# Substitutions in a nanobody against D-3-phosphoglycerate dehydrogenase

The surface this nanobody covers consists of a helix, the loop leading into it, and neighbouring strands with exposed hydrophobic side chains. It belongs to D-3-phosphoglycerate dehydrogenase from an unclassified Verrucomicrobiota organism, and the sequence may represent a single domain.

Target: MLINGRDVDVAAEGKLLVLENVDQPGMVGTIGTILGKDKVNIADMSLSRLSAGSTAYMVVRVDSEPSETARKEIKGHAAIKMAKFVQL

Starting nanobody: QVQLVESGGGLVQAGGSLRLSCTASGRTSSIYAYAWFRQAPGKEREFLATVLVDDGDPYYMDSVKGRFTISRDKGKNTVYLQMDSLKPEDTAVYYCTAESSDPDYYLYWGQGTQVTVSS

All structures and changes in binding described here are predictions, with no measurement behind them. Numbering runs sequentially along each chain and follows no antibody scheme.

In the starting model, nanobody E99 in CDR3 hydrogen-bonds to the backbone of target G26, M27 and V28 at the start of the helix. Other CDR3 residues lie over the strands, while nanobody framework residues 44 to 47 meet the target around N41 and A43. Each mutant is compared with its parent, the best design up to that point.

## Y59N

Nanobody Y59, in CDR2, rests against T33 on the target helix. With asparagine there, the mutant ranks worse than the parent. It has no reliable modelled pose, so lost packing from the ring is only a possible explanation.

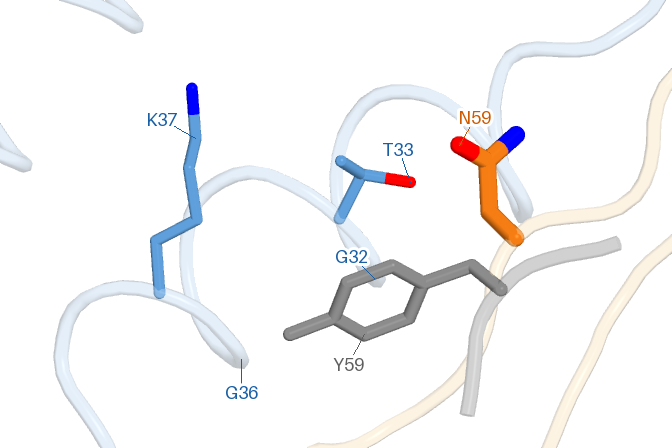
Y59N is shown with the old side chain in gray, the new one in orange, and target G32, T33, G36 and K37 in blue. The close-ups each come from a single predicted structure, whose polar contacts are dashed; a bond that most other predictions lack is treated as absent in the text.

## Y105S

In CDR3, nanobody Y105 lies against target L47, R49 and A56. Serine is predicted to be damaging. The mutant cannot be placed with confidence, but such a short side chain probably cannot cover the surface that the ring spans.

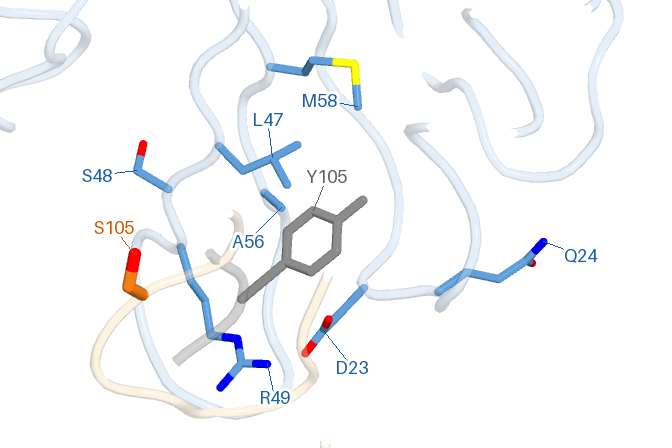
Y105S, laid onto the parent's pose, is shown with target D23, L47, R49 and A56.

## Y105L

Leucine offers a nonaromatic hydrophobe to the same target patch of L47, R49 and A56. This mutant also ranks worse. Its pose is uncertain, though the result suggests that hydrophobicity alone does not replace tyrosine's flat ring and hydroxyl.

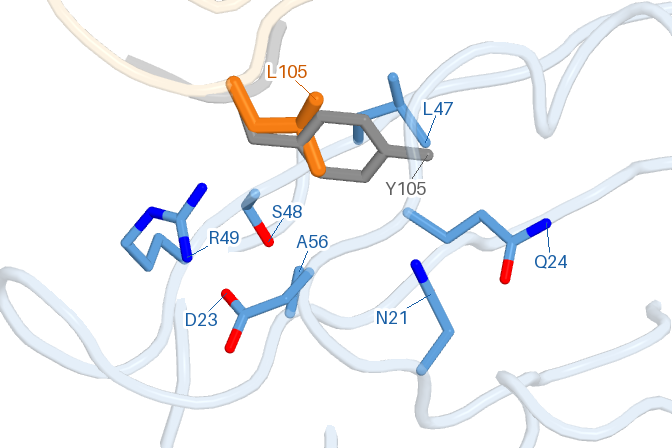
Y105L appears beside target N21, L47, R49 and A56.

## Y106W

The next CDR3 residue, Y106, only grazes target L47. Enlarging it to tryptophan is predicted to be damaging. No dependable pose emerges to explain why, although the larger ring may be hard to accommodate at the edge of the interface.

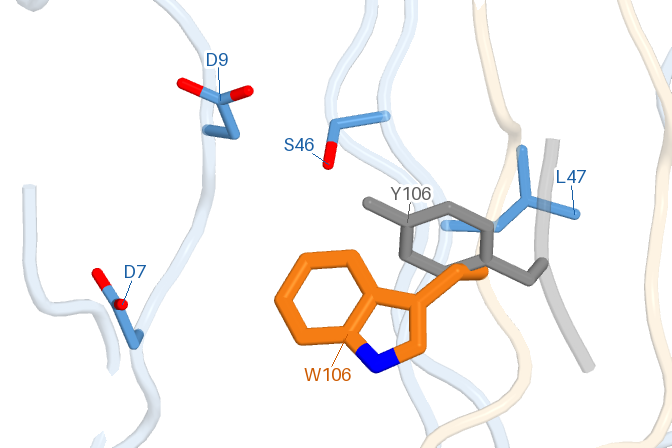
Y106W is drawn with target D7, D9, S46 and L47.

## Y32I

Nanobody Y32, in CDR1, sits against target P25 in the loop before the helix. Isoleucine is predicted to be tolerated, ranking about level with the parent, and is not carried forward. It still touches target P25, which suggests that this contact does not need an aromatic ring.

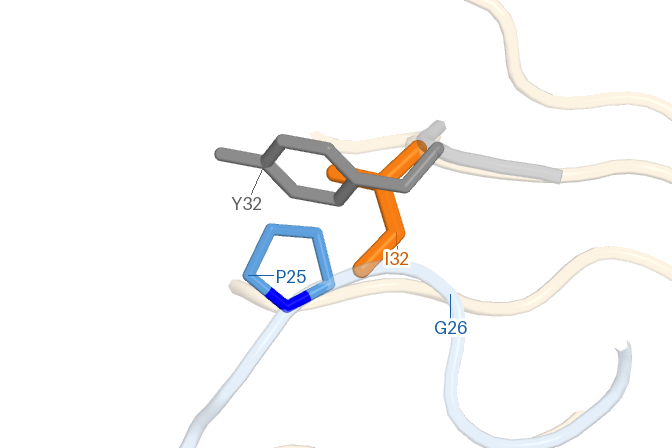
Y32I is shown next to target P25 and G26.

## Y105W

Tryptophan puts a larger aromatic where nanobody Y105 meets target L47, R49 and A56. The mutant ranks worse, and its contacts cannot be read with confidence. Taken with serine and leucine, this suggests that the site prefers tyrosine's particular combination of size, shape and polar tip.

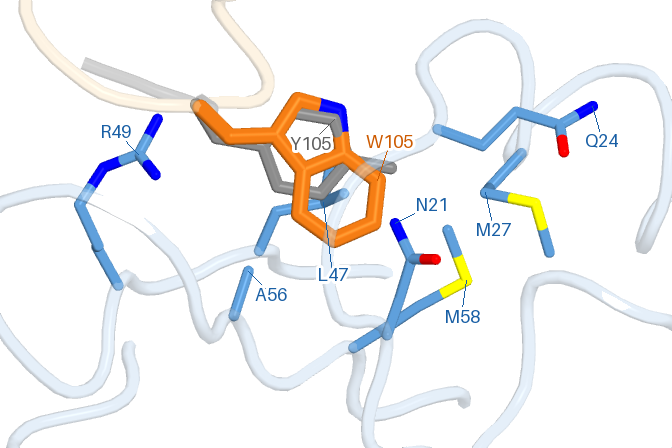
Y105W appears with target N21, M27, L47, R49 and A56.

## L107W

Nanobody L107, in CDR3, nestles among target V28, M45 and L47, a hydrophobic patch between helix and strand. Tryptophan here is predicted to be damaging. There is no trustworthy pose to inspect, but a rigid indole is plausibly too bulky for a space that suits leucine.

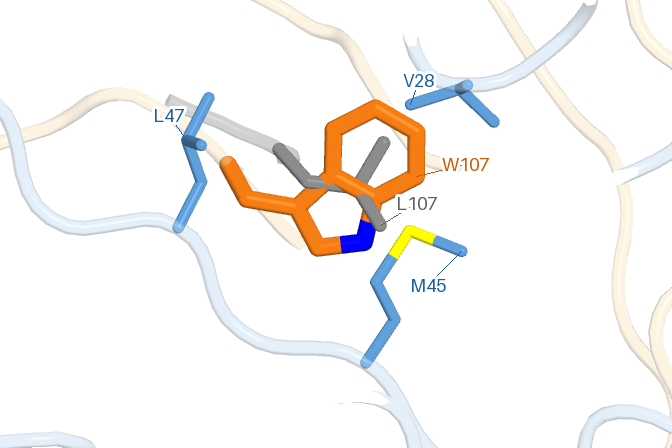
L107W is drawn with target V28, M45 and L47.

## Y32D

This substitution replaces the CDR1 tyrosine on target P25 with a short, charged aspartate. The mutant ranks better and becomes the parent. Nanobody D32 still leans on target P25 and gains no salt bridge or hydrogen bond, so the contacts do not explain the improvement. Either size or charge could be responsible.

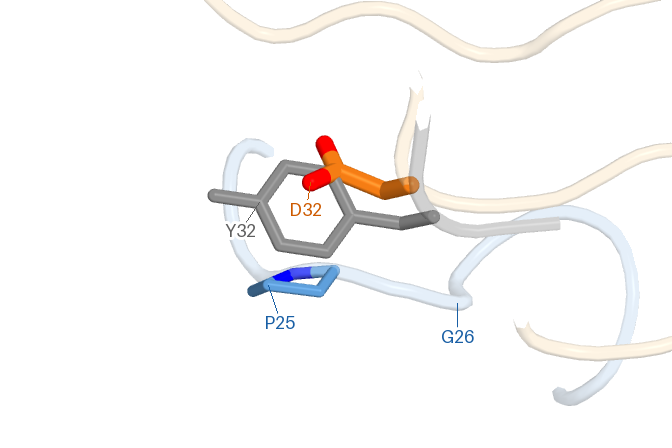
Y32D is shown beside target P25 and G26.

## T50A

Nanobody T50, in CDR2, covers G29 on the target helix. Trimming it to alanine ranks worse than the Y32D parent. Alanine hardly reaches target G29. Because glycine has no side chain, the nanobody probably has to supply the volume that closes this gap.

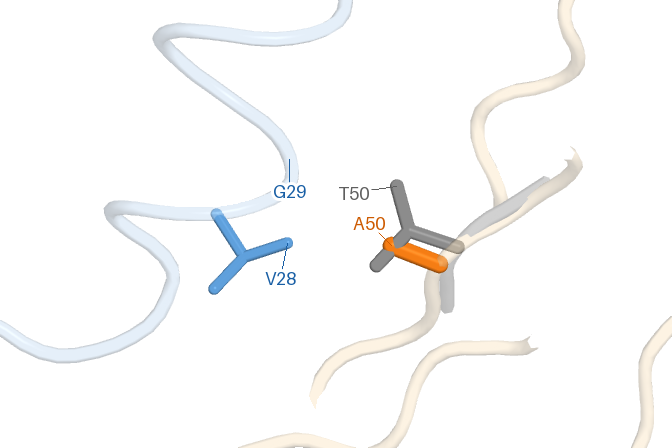
T50A appears with target V28 and G29.

## L107W on the Y32D parent

In this parent, nanobody L107 contacts target V28 and M45, and tryptophan again replaces it. The mutant ranks far worse. Once more the pose is unresolved, and a loss in both backgrounds points to a poor local fit for the large ring.

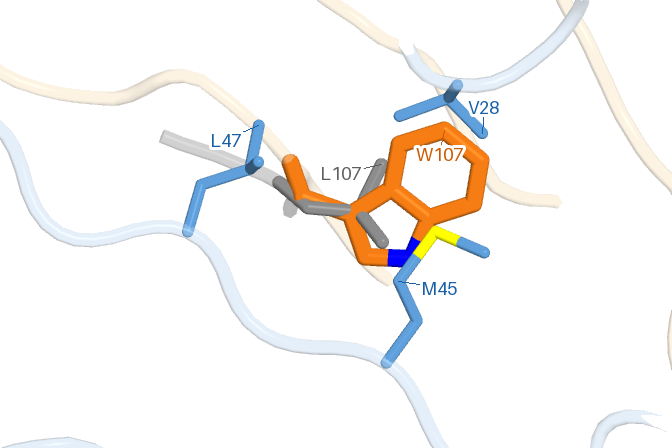
L107W in the Y32D background is drawn with target V28, M45 and L47.

## D32E

Glutamate keeps the charge of nanobody D32, which touches target P25, and adds a methylene. The substitution is predicted to be damaging. Contact with target P25 persists and offers no explanation, but negative charge alone appears insufficient, and the extra length or flexibility may be a liability.

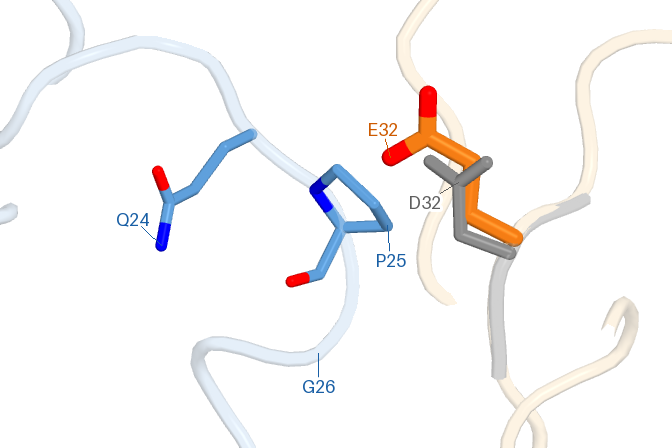
D32E is shown near target Q24, P25 and G26.

## L107V

Valine shortens the nanobody side chain that meets target V28 and M45. This mutant ranks far worse than the parent and lacks a reliable pose. Valine branches closer to the backbone and probably falls short of the patch. With tryptophan also disfavored, the site seems to select for shape as well as hydrophobicity.

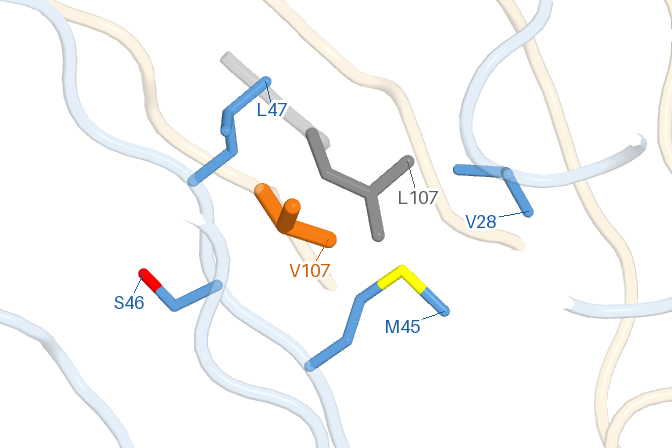
L107V appears alongside target V28, M45, S46 and L47.

## D102G

Nanobody D102, in CDR3, makes no consistent contact with the target. With glycine in its place, the mutant ranks far better, and the parent is now Y32D+D102G.

The backbone of nanobody G102 hydrogen-bonds to target D23 and R49, and nanobody E99 gains packing against target M27. Glycine permits backbone angles that other residues find costly, so it may let the loop settle closer. Removing a negative charge near target D23 could also help.

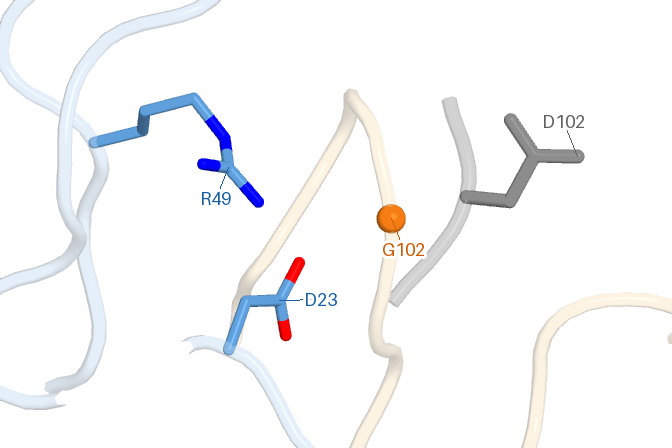
D102G is drawn with target D23 and R49.

## Y106F

In the new parent, nanobody Y106 hydrogen-bonds to target D9. Removing its hydroxyl with phenylalanine is predicted to be tolerated, with no clear change in rank, so tyrosine stays. The hydrogen bond disappears, the ring only brushes target L47, and nanobody E99 loses its packing on target M27. Neither lost contact seems essential, perhaps because water can satisfy an exposed polar group and the main packing lies elsewhere.

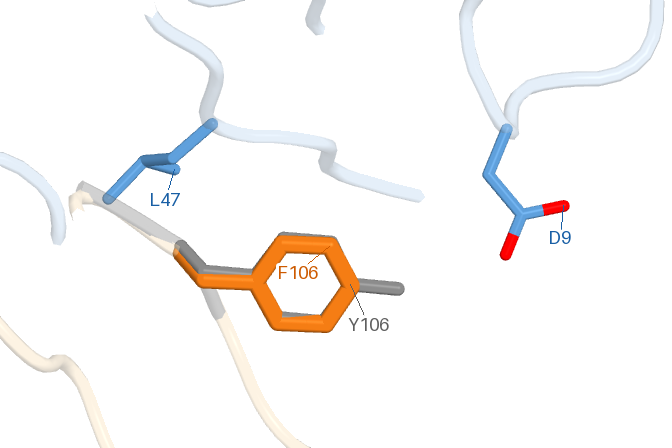
Y106F is shown with target D9 and L47.

## Y59T

Threonine replaces the CDR2 tyrosine resting on target T33. The substitution is predicted to be advantageous and joins Y32D+D102G in the parent.

Nanobody T59 scarcely touches target T33, but the framework contacts shift. Nanobody F37 gains packing on target V28, and nanobody R45 trades its backbone hydrogen bond to target N41 for a backbone-to-backbone bond with target I42. Nanobody E44 loses its salt bridge to target R61, but now rests against target D63 without the close approach of like charges.

The benefit may therefore come from a reseating of the framework. Smaller size alone is a doubtful explanation, since asparagine ranks worse here, albeit on a different parent.

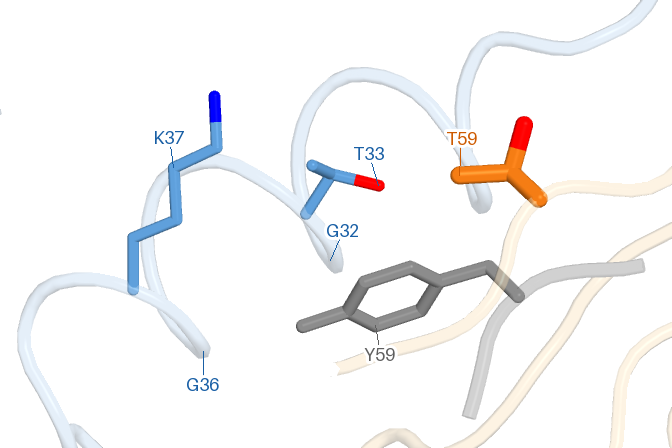
Y59T appears beside target G32, T33, G36 and K37.

## D32A

Alanine removes the carboxylate from nanobody D32, which sits on target P25. The mutant ranks about the same, so the parent keeps aspartate. Alanine maintains the proline contact. Across the substitutions at this position, compactness looks more important than charge, although the comparisons span different parents.

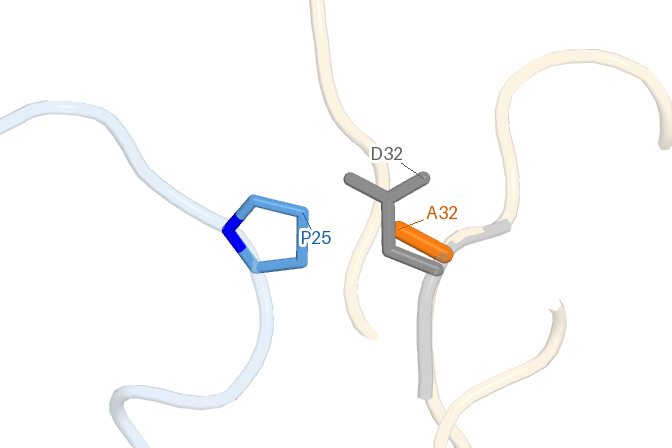
D32A is drawn next to target P25.

## Y32D+Y59T+D102G

The best design overall carries Y32D+Y59T+D102G. It ranks far better than the starting nanobody, and its interface is predicted with confidence.

Final nanobody: QVQLVESGGGLVQAGGSLRLSCTASGRTSSIDAYAWFRQAPGKEREFLATVLVDDGDPTYMDSVKGRFTISRDKGKNTVYLQMDSLKPEDTAVYYCTAESSGPDYYLYWGQGTQVTVSS

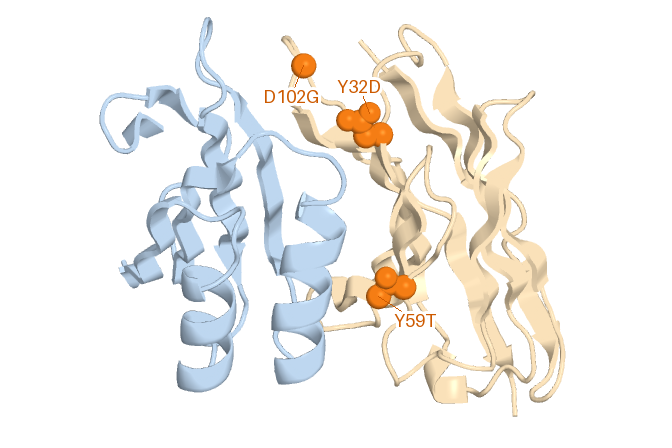
The whole final complex has the target in pale blue, the nanobody in pale orange, and the Y32D+Y59T+D102G positions as orange spheres.

## What this target wants from a binder

The predictions favor an interface built around CDR3. Nanobody L107 fits the hydrophobic patch of target V28, M45 and L47. Nanobody Y105 lies across target L47, R49 and A56, and in the final model also hydrogen-bonds to target N21. Glycine at nanobody position 102 gives the largest predicted gain, with its backbone bonding to target R49. Nanobody E99 caps the start of the target helix, and framework residues F37, R45, F47, M61 and W109 extend the interface, though no mutant tests these.

Near the target helix and its preceding loop, the predictions favor modest side chains on the nanobody: threonine at 50 and 59, and aspartate or alanine at 32. Nanobody position 106 accepts either tyrosine or phenylalanine.

The nanobody substitutions they disfavor are tryptophan at 105, 106 or 107, serine or leucine at 105, valine at 107, alanine at 50, asparagine at 59, and glutamate in place of aspartate at 32. Overall, they favor preserving the closely fitted CDR3 side chains and using smaller residues at selected positions around them.